Engineer: This site mixes exposed leucines and aromatic rings with charged side chains and a loop at the chain's end. How does an antibody cover the greasy parts without leaving the polar groups unpaired? The target is a helix-turn-helix domain-containing protein from Micrococcaceae.

Target sequence: MDKQDLPVITTQATVLEWLTPTEICHELQIPLQTFYQWRSRGVGPHAYRIGKHLRVSKADFEAWLVLRSDP

Starting antibody Fv: VH: EVQLQQSGAELVRPGASVKLSCKASGYTFTNSAAHWVKQTPVHGLEWIGAIDVKNGEIVYNQKFKGKATLTADISSTTAYMELRSLTSEDSAVYFCISRNVEERPAYWGQGTTLTVSS VL: DIVMTQSPSSLAVSAGEKVTLSCKSSQSLLIKIFKKNLFAWYQQKPGLSPTLLIYWASTRYSGVPDRFTGSGSGTDFTLTITSVQAEDLAVYYCKQSLITHTFGGGTKLEIK

Folding the sequences together gives this model.
Amino acid sequence: MDKQDLPVITTQATVLEWLTPTEICHELQIPLQTFYQWRSRGVGPHAYRIGKHLRVSKADFEAWLVLRSDP
Amino acid sequence: EVQLQQSGAELVRPGASVKLSCKASGYTFTNSAAHWVKQTPVHGLEWIGAIDVKNGEIVYNQKFKGKATLTADISSTTAYMELRSLTSEDSAVYFCISRNVEERPAYWGQGTTLTVSS
Amino acid sequence: DIVMTQSPSSLAVSAGEKVTLSCKSSQSLLIKIFKKNLFAWYQQKPGLSPTLLIYWASTRYSGVPDRFTGSGSGTDFTLTITSVQAEDLAVYYCKQSLITHTFGGGTKLEIK
């Protein structure tokens, strides 16, 4: 099975991939507590609550990184 | 066009405080962060910290916690850095830097020279 | 705290020569899901504010001549200047921006 047999979740330019707080913190090499401290202060990457879980889109994570770096 | 006007050179005595300003224009100030950087011949460039104007969050380099205080005044579109308990080690050129969300490059001010001398 | 170590601290070369500047980070600056390093090179000419040369380790900022090439990933980064010109007299700084910002100590480039 190749990528062409995958569900259509990739149809809108493949921007709707989701990351967990744990995955974000792994990429940034920070403790998970830091992510939740950002949430309590109203900062950090934009996140959606889906049930009891938080999810960050790959696009929103990338946008947040761009704003914090010198491109 | 983006402009950052930093306050003029300062000559101050040890033990005093000074408040440096960085007046911004040409962009939506509340969609930006203001960063401050210290430059000396000995240490080169050192990042002091940043204030996110939109949400008020401040992040400091731990070396400058207690030395520097960052604020921003939305009504005057001006970022400030106060340096307290000045010593000769605080003598430096200080840059303000604006990073805005509109994908423009970060803009560096011209620098403010601070001299701390008896 | 991320430490950025630049080498050499200074060098002098003749116009037209190739130079290679090194910067090493105490931890990886790579964001794997985007394949981007949060790492930049700055140039500061005498009497002026620093200017951005290279971001994401290898992407030249608009208007930067092609003789400037950034390379490396993770912890080891290089700025290469081919055919150095007189106007390249400057101090070159690397910087990480993973969470906080840290500059390297700088490399002073002089043209003989």
């Amino acid at each position: 099975m190749d990528k062409q047999d995958l569900p259509v979740i990739t149809t809108q330019a493949t921007v709707l991939e989701w990351l967990t707080p744990t995955e974000i913190c792994h990429e940034l090499q920070i403790p998970l507590q830091t992510f939740y401290q950002w949430r309590s202060r109203g900062v950090g990457p934009h996140a959606y609550r889906i049930g009891k879980h938080l999810r960050v889109s790959k696009a929103d994570f990338e946008a947040w990184l761009v704003l914090r770096s010198d491109p | 066009e983006v402009q950052l006007q930093q306050s003029g050179a300062e000559l101050v005595r040890p033990g005093a405080s000074v408040k440096l300003s960085c007046k911004a224009s040409g962009y939506t100030f509340t969609n930006s962060a203001a960063h401050w950087v210290k430059q000396t011949p000995v240490h080169g460039l050192e990042w002091i910290g940043a204030i996110d104007v939109k949400n008020g969050e401040i992040v400091y380099n731990q070396k400058f916690k207690g030395k520097a205080t960052l604020t921003a005044d939305i009504s005057s579109t001006t970022a400030y850095m106060e340096l307290r308990s000045l010593t000769s080690e605080d003598s430096a050129v200080y840059f303000c830097i604006s990073r805005n969300v509109e994908e423009r490059p970060a803009y560096w001010g011209q620098g403010t020279t601070l001299t701390v001398s008896s | 705290d991320i430490v950025m170590t630049q080498s050499p601290s200074s060098l002098a070369v003749s116009a037209g020569e190739k130079v290679t500047l090194s910067c090493k980070s105490s931890q990886s600056l790579l964001i794997k899901i985007f394949k981007k390093n949060l790492f930049a090179w700055y140039q500061q000419k005498p009497g002026l504010s620093p200017t951005l040369l290279i971001y994401w380790a290898s992407t030249r900022y608009s208007g930067v001549p092609d003789r400037f090439t950034g390379s490396g990933s993770g912890t080891d980064f290089t700025l290469t200047i081919t055919s150095v010109q007189a106007e390249d007299l400057a101090v070159y700084y690397c910087k990480q921006s993973l969470i906080t910002h840290t500059f390297g100590g700088g490399t002073k480039l002089e043209i003989k």

Analyst: That depends on both side-chain shape and chemistry. Every structure and binding outcome here is computed, not measured. Numbering runs sequentially along each chain, rather than by an antibody scheme.

Engineer: What happens with light-chain F34Y+L98D+I99H? Phe34 rests on target Lys58, Phe61, Glu62 and Leu65, Leu98 on target Leu28, and Ile99 on target Leu28, Ile30 and Trp38.

Analyst: Predicted affinity falls sharply, and no reliable binding pose emerges. Each mutation adds polarity against largely nonpolar surface, a plausible cost, though their effects cannot be separated.

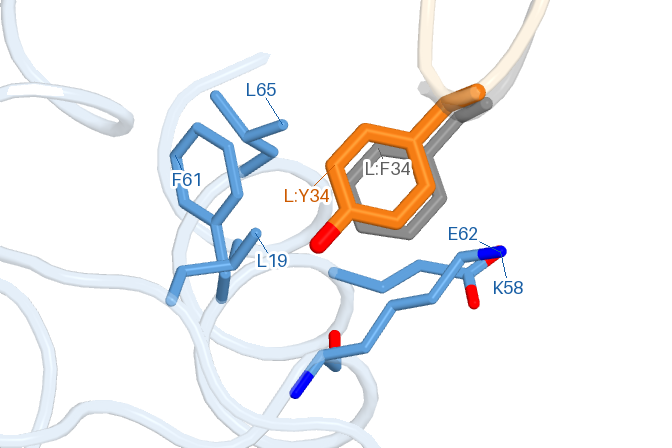
Light-chain F34Y, laid onto the parent's pose near target Lys58, Phe61, Glu62 and Leu65, with the old side chain gray, the new one orange and target residues blue. Throughout, dashed lines are the polar contacts of just the one model drawn; a bond that most other predictions lack is treated as absent in the text.

Engineer: And light-chain A57G+I99L+H101N? Ala57 has no steady contact, Ile99 occupies that nonpolar patch, and His101 hydrogen-bonds to the backbone of target Arg68.

Analyst: This variant outperforms in silico and becomes the parent sequence. Light-chain Leu99 keeps the patch, reaches target Trp64 and bonds through its backbone to target Arg68. Light-chain Asn101 preserves histidine's bond, while Gly57 stays out of contact. Leucine's different branching may fit better, but it is not tested alone.

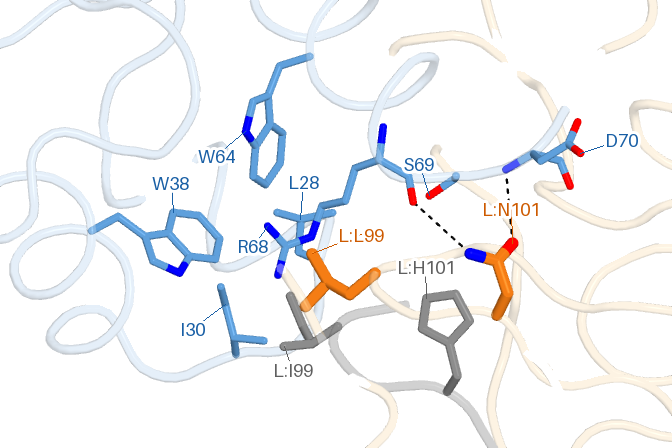
Light-chain I99L+H101N with target Leu28, Ile30, Trp38, Trp64 and Arg68.

Engineer: How about heavy-chain P105K with light-chain I33V? The proline makes no lasting contact. The isoleucine lies against target Leu19, Glu27 and Phe61, its backbone bonded to target Lys58.

Analyst: Predicted affinity rises, and both mutations carry forward. Light-chain Val33 retains those contacts, adding packing on target Lys58 and a backbone bond to target Glu27. Heavy-chain Lys105 only grazes target Pro71, but neighboring heavy-chain Arg104 gains a salt bridge to target Glu62. Either mutation could be helping its loop settle.

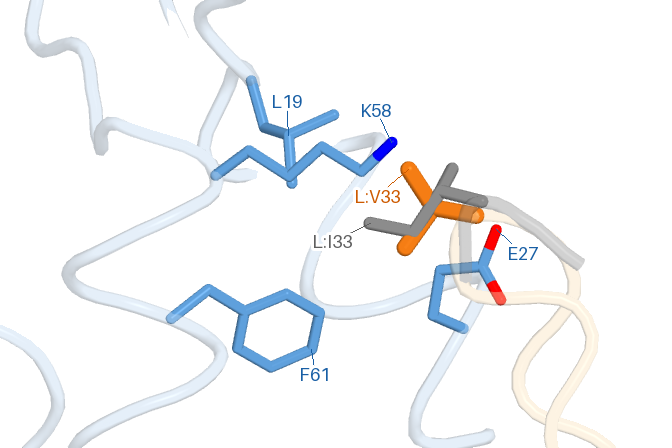
Light-chain I33V with target Leu19, Glu27, Lys58 and Phe61.

Engineer: What about heavy-chain R104Q with light-chain L30P? The arginine makes that salt bridge, and the leucine just brushes target Glu27.

Analyst: The result is a large predicted loss. Heavy-chain Gln104 has no steady target contact, while light-chain Pro30 still skims target Glu27. The missing charge pair may matter, and so may proline's constraint on the loop.

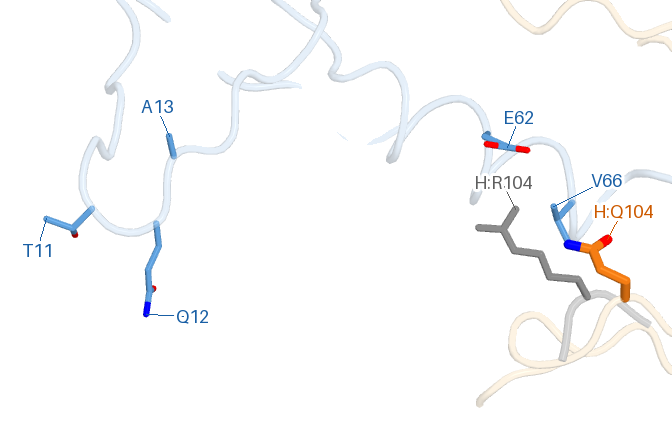
Heavy-chain R104Q near target Glu62 and Val66.

Engineer: Take heavy-chain R99I alone. Arg99 bonds to the backbone of target Val66 and Ser69 and leans on target Val66, Leu67 and Asp70.

Analyst: It gives a predicted gain and joins the parent sequence. Heavy-chain Ile99 gives up those bonds and nestles against target Val66 and Pro71. Elsewhere, heavy-chain Glu57 gains a bond to the backbone of target Gly44, and light-chain Tyr55 reaches target Asp70. A compact hydrocarbon probably suits this spot because it avoids the cost of stripping water from a charge.

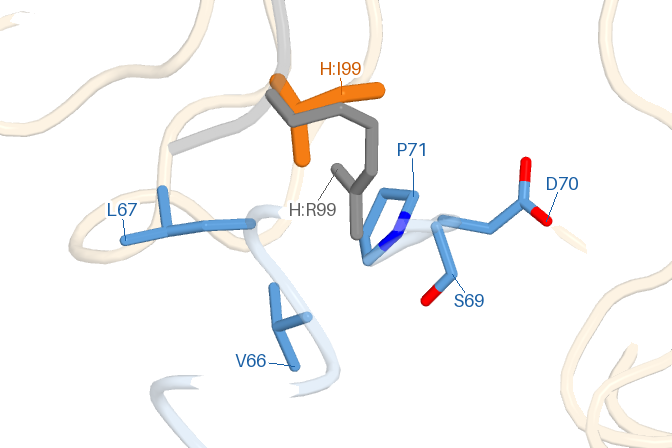
Heavy-chain R99I with target Val66, Leu67, Ser69, Asp70 and Pro71.

Engineer: Heavy-chain Ala33 touches target Leu67. What does A33P do?

Analyst: It underperforms badly in silico. Proline still touches that leucine, but heavy-chain His35 loses its hold on target Leu67 and Arg68, and heavy-chain Glu57 its bond to target Gly44. Proline's rigid backbone may displace these neighbors.

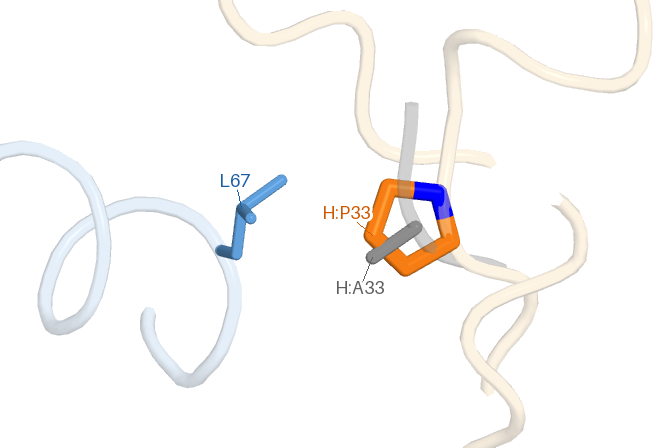
Heavy-chain A33P beside target Leu67.

Engineer: Consider heavy-chain N31D with light-chain L98S+L99Y. The asparagine grazes target Leu67. Both leucines contact target Leu28, and light-chain Leu99 also meets target Ile30, Trp38, Trp64 and Arg68.

Analyst: Predicted affinity falls steeply. Heavy-chain Asp31 remains peripheral. Light-chain Tyr99 hydrogen-bonds to target Trp38 but leaves target Leu28 and Arg68, and light-chain Ser98 hardly reaches that leucine. Uncovering target Leu28 is a likely cost.

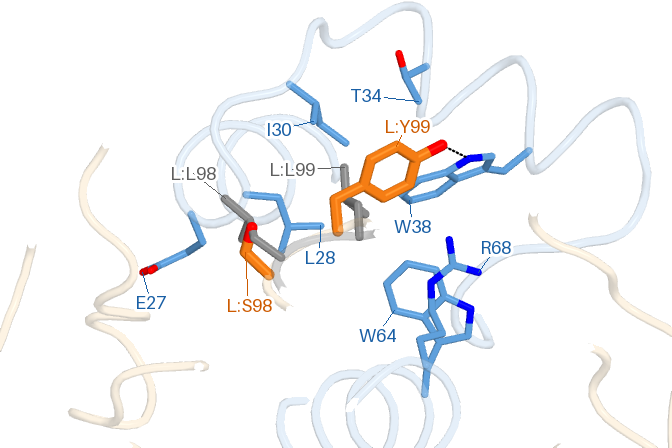
Light-chain L98S+L99Y with target Leu28, Ile30, Trp38, Trp64 and Arg68.

Engineer: And heavy-chain R104Y with light-chain W56Y? In the current parent sequence, the arginine pairs with target Glu62, the tryptophan covers target Glu62 and Leu65, and both bond to the backbone of target Pro71.

Analyst: That brings a predicted loss. Heavy-chain Tyr104 settles against target Val66, while light-chain Tyr56 holds only target Pro71. Light-chain Lys36 takes up a salt bridge to target Glu62, apparently too little to replace the arginine's contacts and the larger ring's coverage.

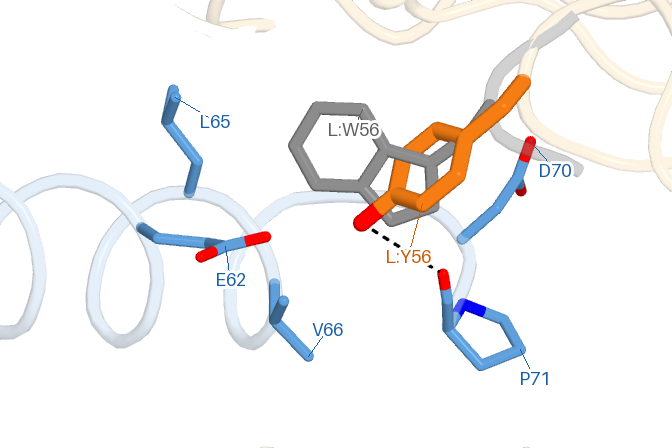
Light-chain W56Y with target Glu62, Leu65 and Pro71.

Engineer: Heavy-chain Glu57 touches target Val43, hydrogen-bonds to target Gly44 and Trp64, and forms a salt bridge with target Arg68. How does E57D fare?

Analyst: Predicted affinity is essentially unchanged, so the parent sequence stays. The shorter acid loses the hydrogen bonds but keeps target Val43 and pairs with target Arg41 as well as Arg68. The exchange seems to balance out.

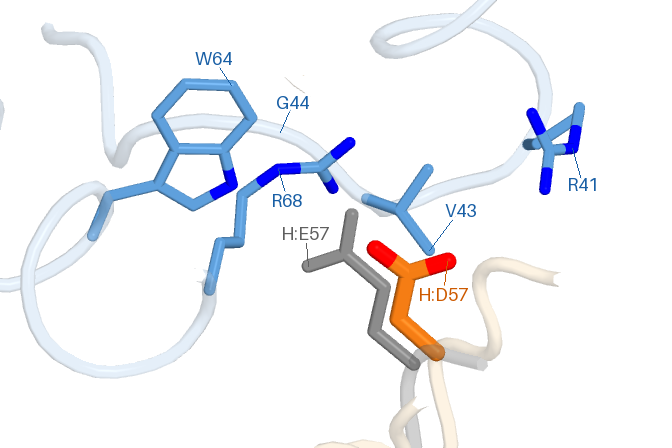
Heavy-chain E57D with target Arg41, Val43, Gly44, Trp64 and Arg68.

Engineer: What of heavy-chain E57I with light-chain K32Y+L99W? The glutamate has those same partners, the lysine's backbone bonds to target Glu27, and the leucine fills the patch around target Trp38.

Analyst: In silico, it underperforms by a wide margin. Heavy-chain Ile57 touches only target Gly42 and Val43, and light-chain Tyr32 keeps the backbone bond. Light-chain Trp99 retains target Ile30 and Trp38 but loses Leu28, Trp64 and Arg68. The ring may be too bulky, though isoleucine's lost polar contacts could contribute.

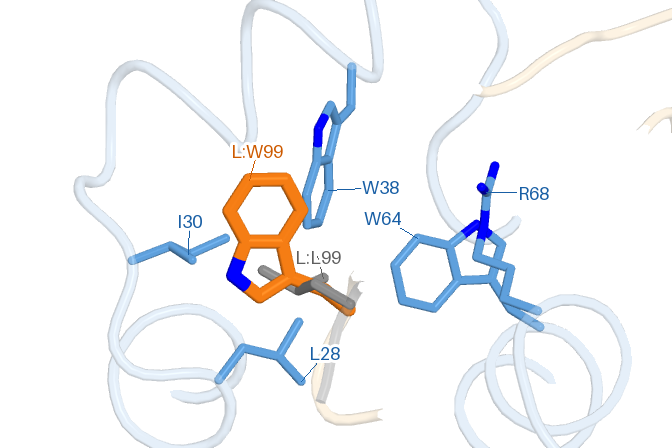
Light-chain L99W with target Leu28, Ile30, Trp38, Trp64 and Arg68.

Engineer: Suppose we combine heavy-chain A33G+K105L with light-chain L99Y. The alanine contacts target Leu67, the lysine skims target Pro71, and the leucine spans target Leu28, Ile30, Trp38 and Trp64.

Analyst: The predicted loss is large. Heavy-chain Gly33 and Leu105 barely reach their partners, and heavy-chain Arg104 loses its salt bridge. Light-chain Tyr99 again bonds to target Trp38 and misses target Leu28. Every aromatic tried there leaves that leucine, suggesting poor fit, although other mutations always accompany it.

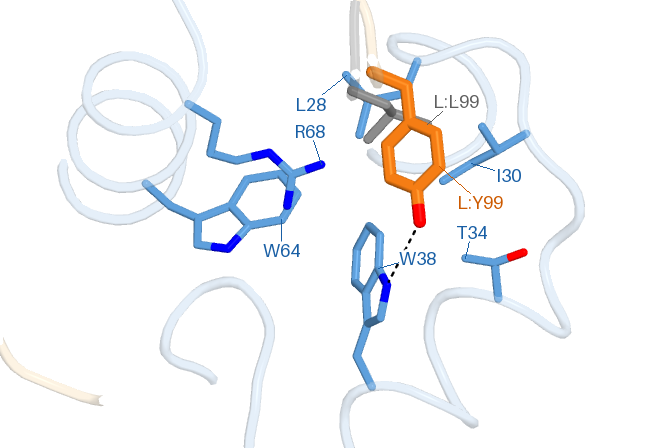
Light-chain L99Y with target Leu28, Ile30, Trp38, Trp64 and Arg68.

Engineer: What about light-chain Y55L+Y61F+S97E? Tyr55 lies against target Asp70 and Pro71, Tyr61 brushes target Pro71, and Ser97 contacts target Ser69.

Analyst: Predicted affinity falls a long way, with no dependable pose to inspect. Glutamate near target Asp70 might be repelled, and losing a ring might unseat the target's tail, but both are conjectures.

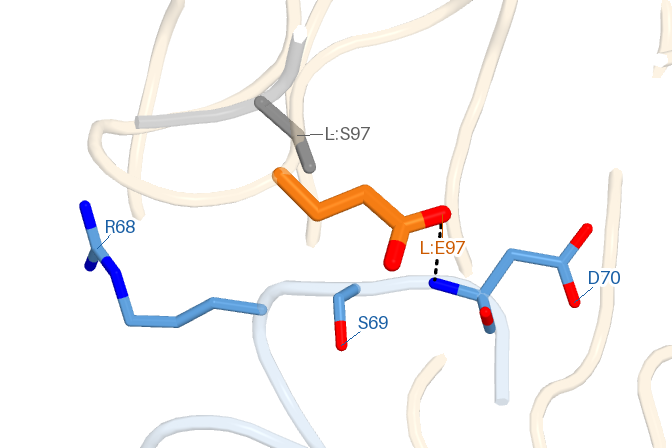
Light-chain S97E near target Arg68, Ser69 and Asp70.

Engineer: And light-chain F34R+L38Y+L99R? Phe34 covers the surface around target Phe61 and Leu65, Leu38 grazes target Leu65 and Ser69, and Leu99 sits against target Trp38 and its neighbors.

Analyst: This variant heavily underperforms in silico, and its placement is too uncertain to assign contacts. Putting charged arginines against both nonpolar patches is probably costly, and the tyrosine could add crowding.

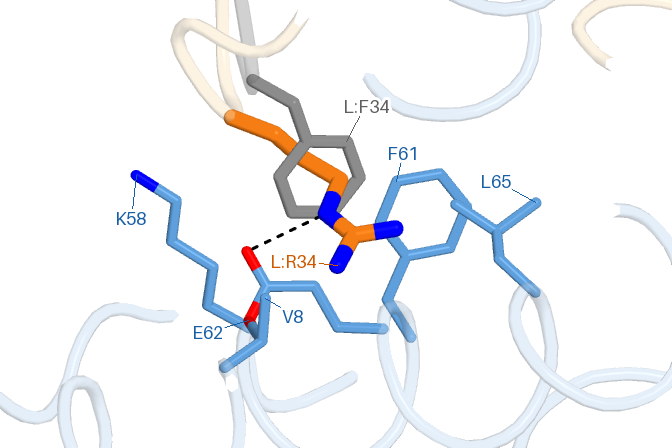
Light-chain F34R near target Lys58, Phe61, Glu62 and Leu65.

Engineer: How does light-chain V33F+L98D compare? Val33 fits among target Leu19, Glu27, Lys58 and Phe61, and Leu98 rests on target Leu28.

Analyst: It shows a major predicted loss. Light-chain Phe33 shifts toward target Glu23, losing target Lys58 and Phe61 along with its backbone bonds. Light-chain Asp98 scarcely touches target Leu28. An oversized ring and an acid facing hydrocarbon are both plausible causes.

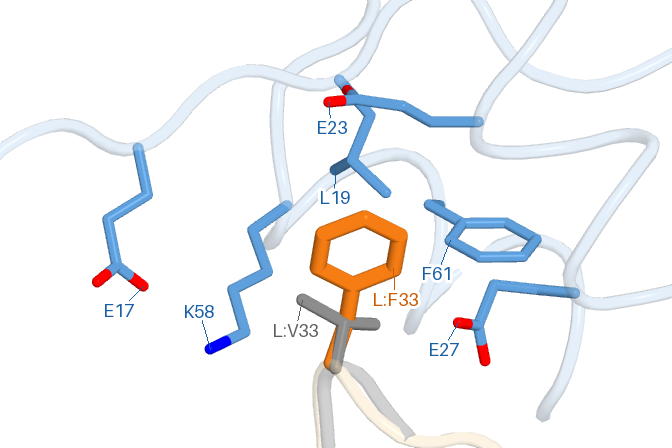
Light-chain V33F with target Leu19, Glu23, Glu27, Lys58 and Phe61.

Engineer: Light-chain Ile31 contacts target Glu27. What happens with I31F?

Analyst: Predicted affinity falls substantially. The ring adds target Leu28, Phe61 and Leu65 to its contacts, yet light-chain Val33 loses target Phe61, heavy-chain Ile99 loses target Pro71, and light-chain Tyr55 loses target Asp70. The extra bulk seems to shift the wider interface, so more local contact need not help.

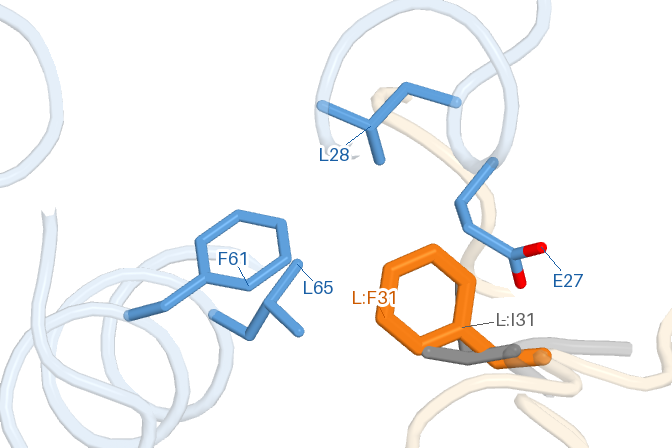
Light-chain I31F with target Glu27, Leu28, Phe61 and Leu65.

Engineer: And heavy-chain E57Q with light-chain L30D+F34L? The glutamate engages target Val43, Gly44, Trp64 and Arg68, the leucine skims target Glu27, and the phenylalanine covers target Lys58, Phe61, Glu62 and Leu65.

Analyst: Predicted affinity holds about level, and the parent sequence stays. Heavy-chain Gln57 keeps only target Val43, light-chain Asp30 remains marginal, and light-chain Leu34 retains all but target Leu65. The contacts do not explain why these losses cost so little, but neither the acid nor the ring appears essential.

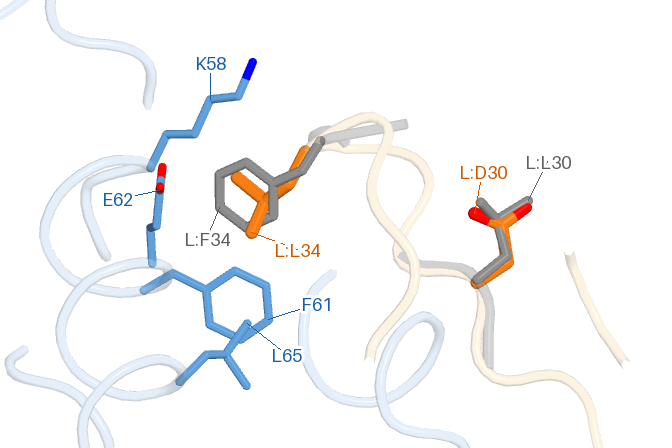
Light-chain L30D+F34L, with target Lys58, Phe61, Glu62 and Leu65 drawn.

Engineer: Which design comes out best overall?

Analyst: The one carrying heavy-chain R99I+P105K and light-chain I33V+A57G+I99L+H101N. It far outperforms the start in silico, with a confidently predicted interface.

Final sequence: VH: EVQLQQSGAELVRPGASVKLSCKASGYTFTNSAAHWVKQTPVHGLEWIGAIDVKNGEIVYNQKFKGKATLTADISSTTAYMELRSLTSEDSAVYFCISINVEERKAYWGQGTTLTVSS VL: DIVMTQSPSSLAVSAGEKVTLSCKSSQSLLIKVFKKNLFAWYQQKPGLSPTLLIYWGSTRYSGVPDRFTGSGSGTDFTLTITSVQAEDLAVYYCKQSLLTNTFGGGTKLEIK

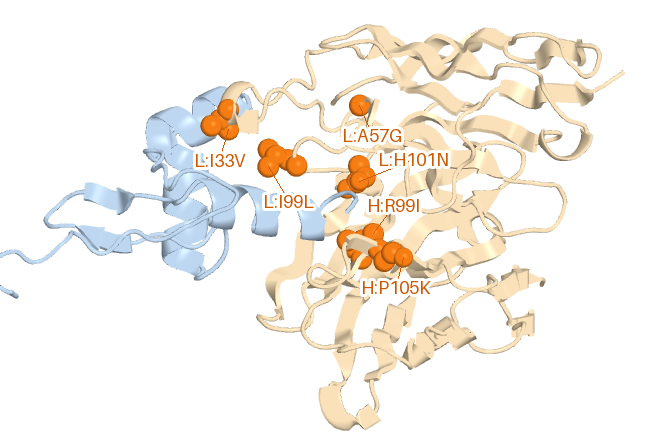
The whole final complex, with the target pale blue, the binder pale orange and side chains that differ from the start as orange spheres.

Engineer: So what does this target want from a binder?

Analyst: The predictions favor modest nonpolar side chains on its greasy patches. Light-chain Leu98 and Leu99 together cover target Leu28, Ile30, Trp38 and Trp64. Light-chain Val33, with phenylalanine or perhaps leucine at position 34, covers target Phe61. Heavy-chain Ile99, the only improvement isolated by a single mutation, meets target Val66 and Pro71.

Around these, the favored design pairs polar groups: heavy-chain Arg104 with target Glu62, light-chain Lys95 and Tyr42 with target Asp70, and heavy-chain His35 and light-chain Asn101 with the target backbone. Light-chain Tyr55 and Trp56 lie along the target's tail, while heavy-chain position 57 tolerates either acid or glutamine.

The predictions argue most directly against proline at heavy-chain 33 and phenylalanine at light-chain 31. Less certainly, because the mutations come in combination, they disfavor rings at light-chain 33 and 99, charges at light-chain 34, 98 and 99, and removing heavy-chain Arg104.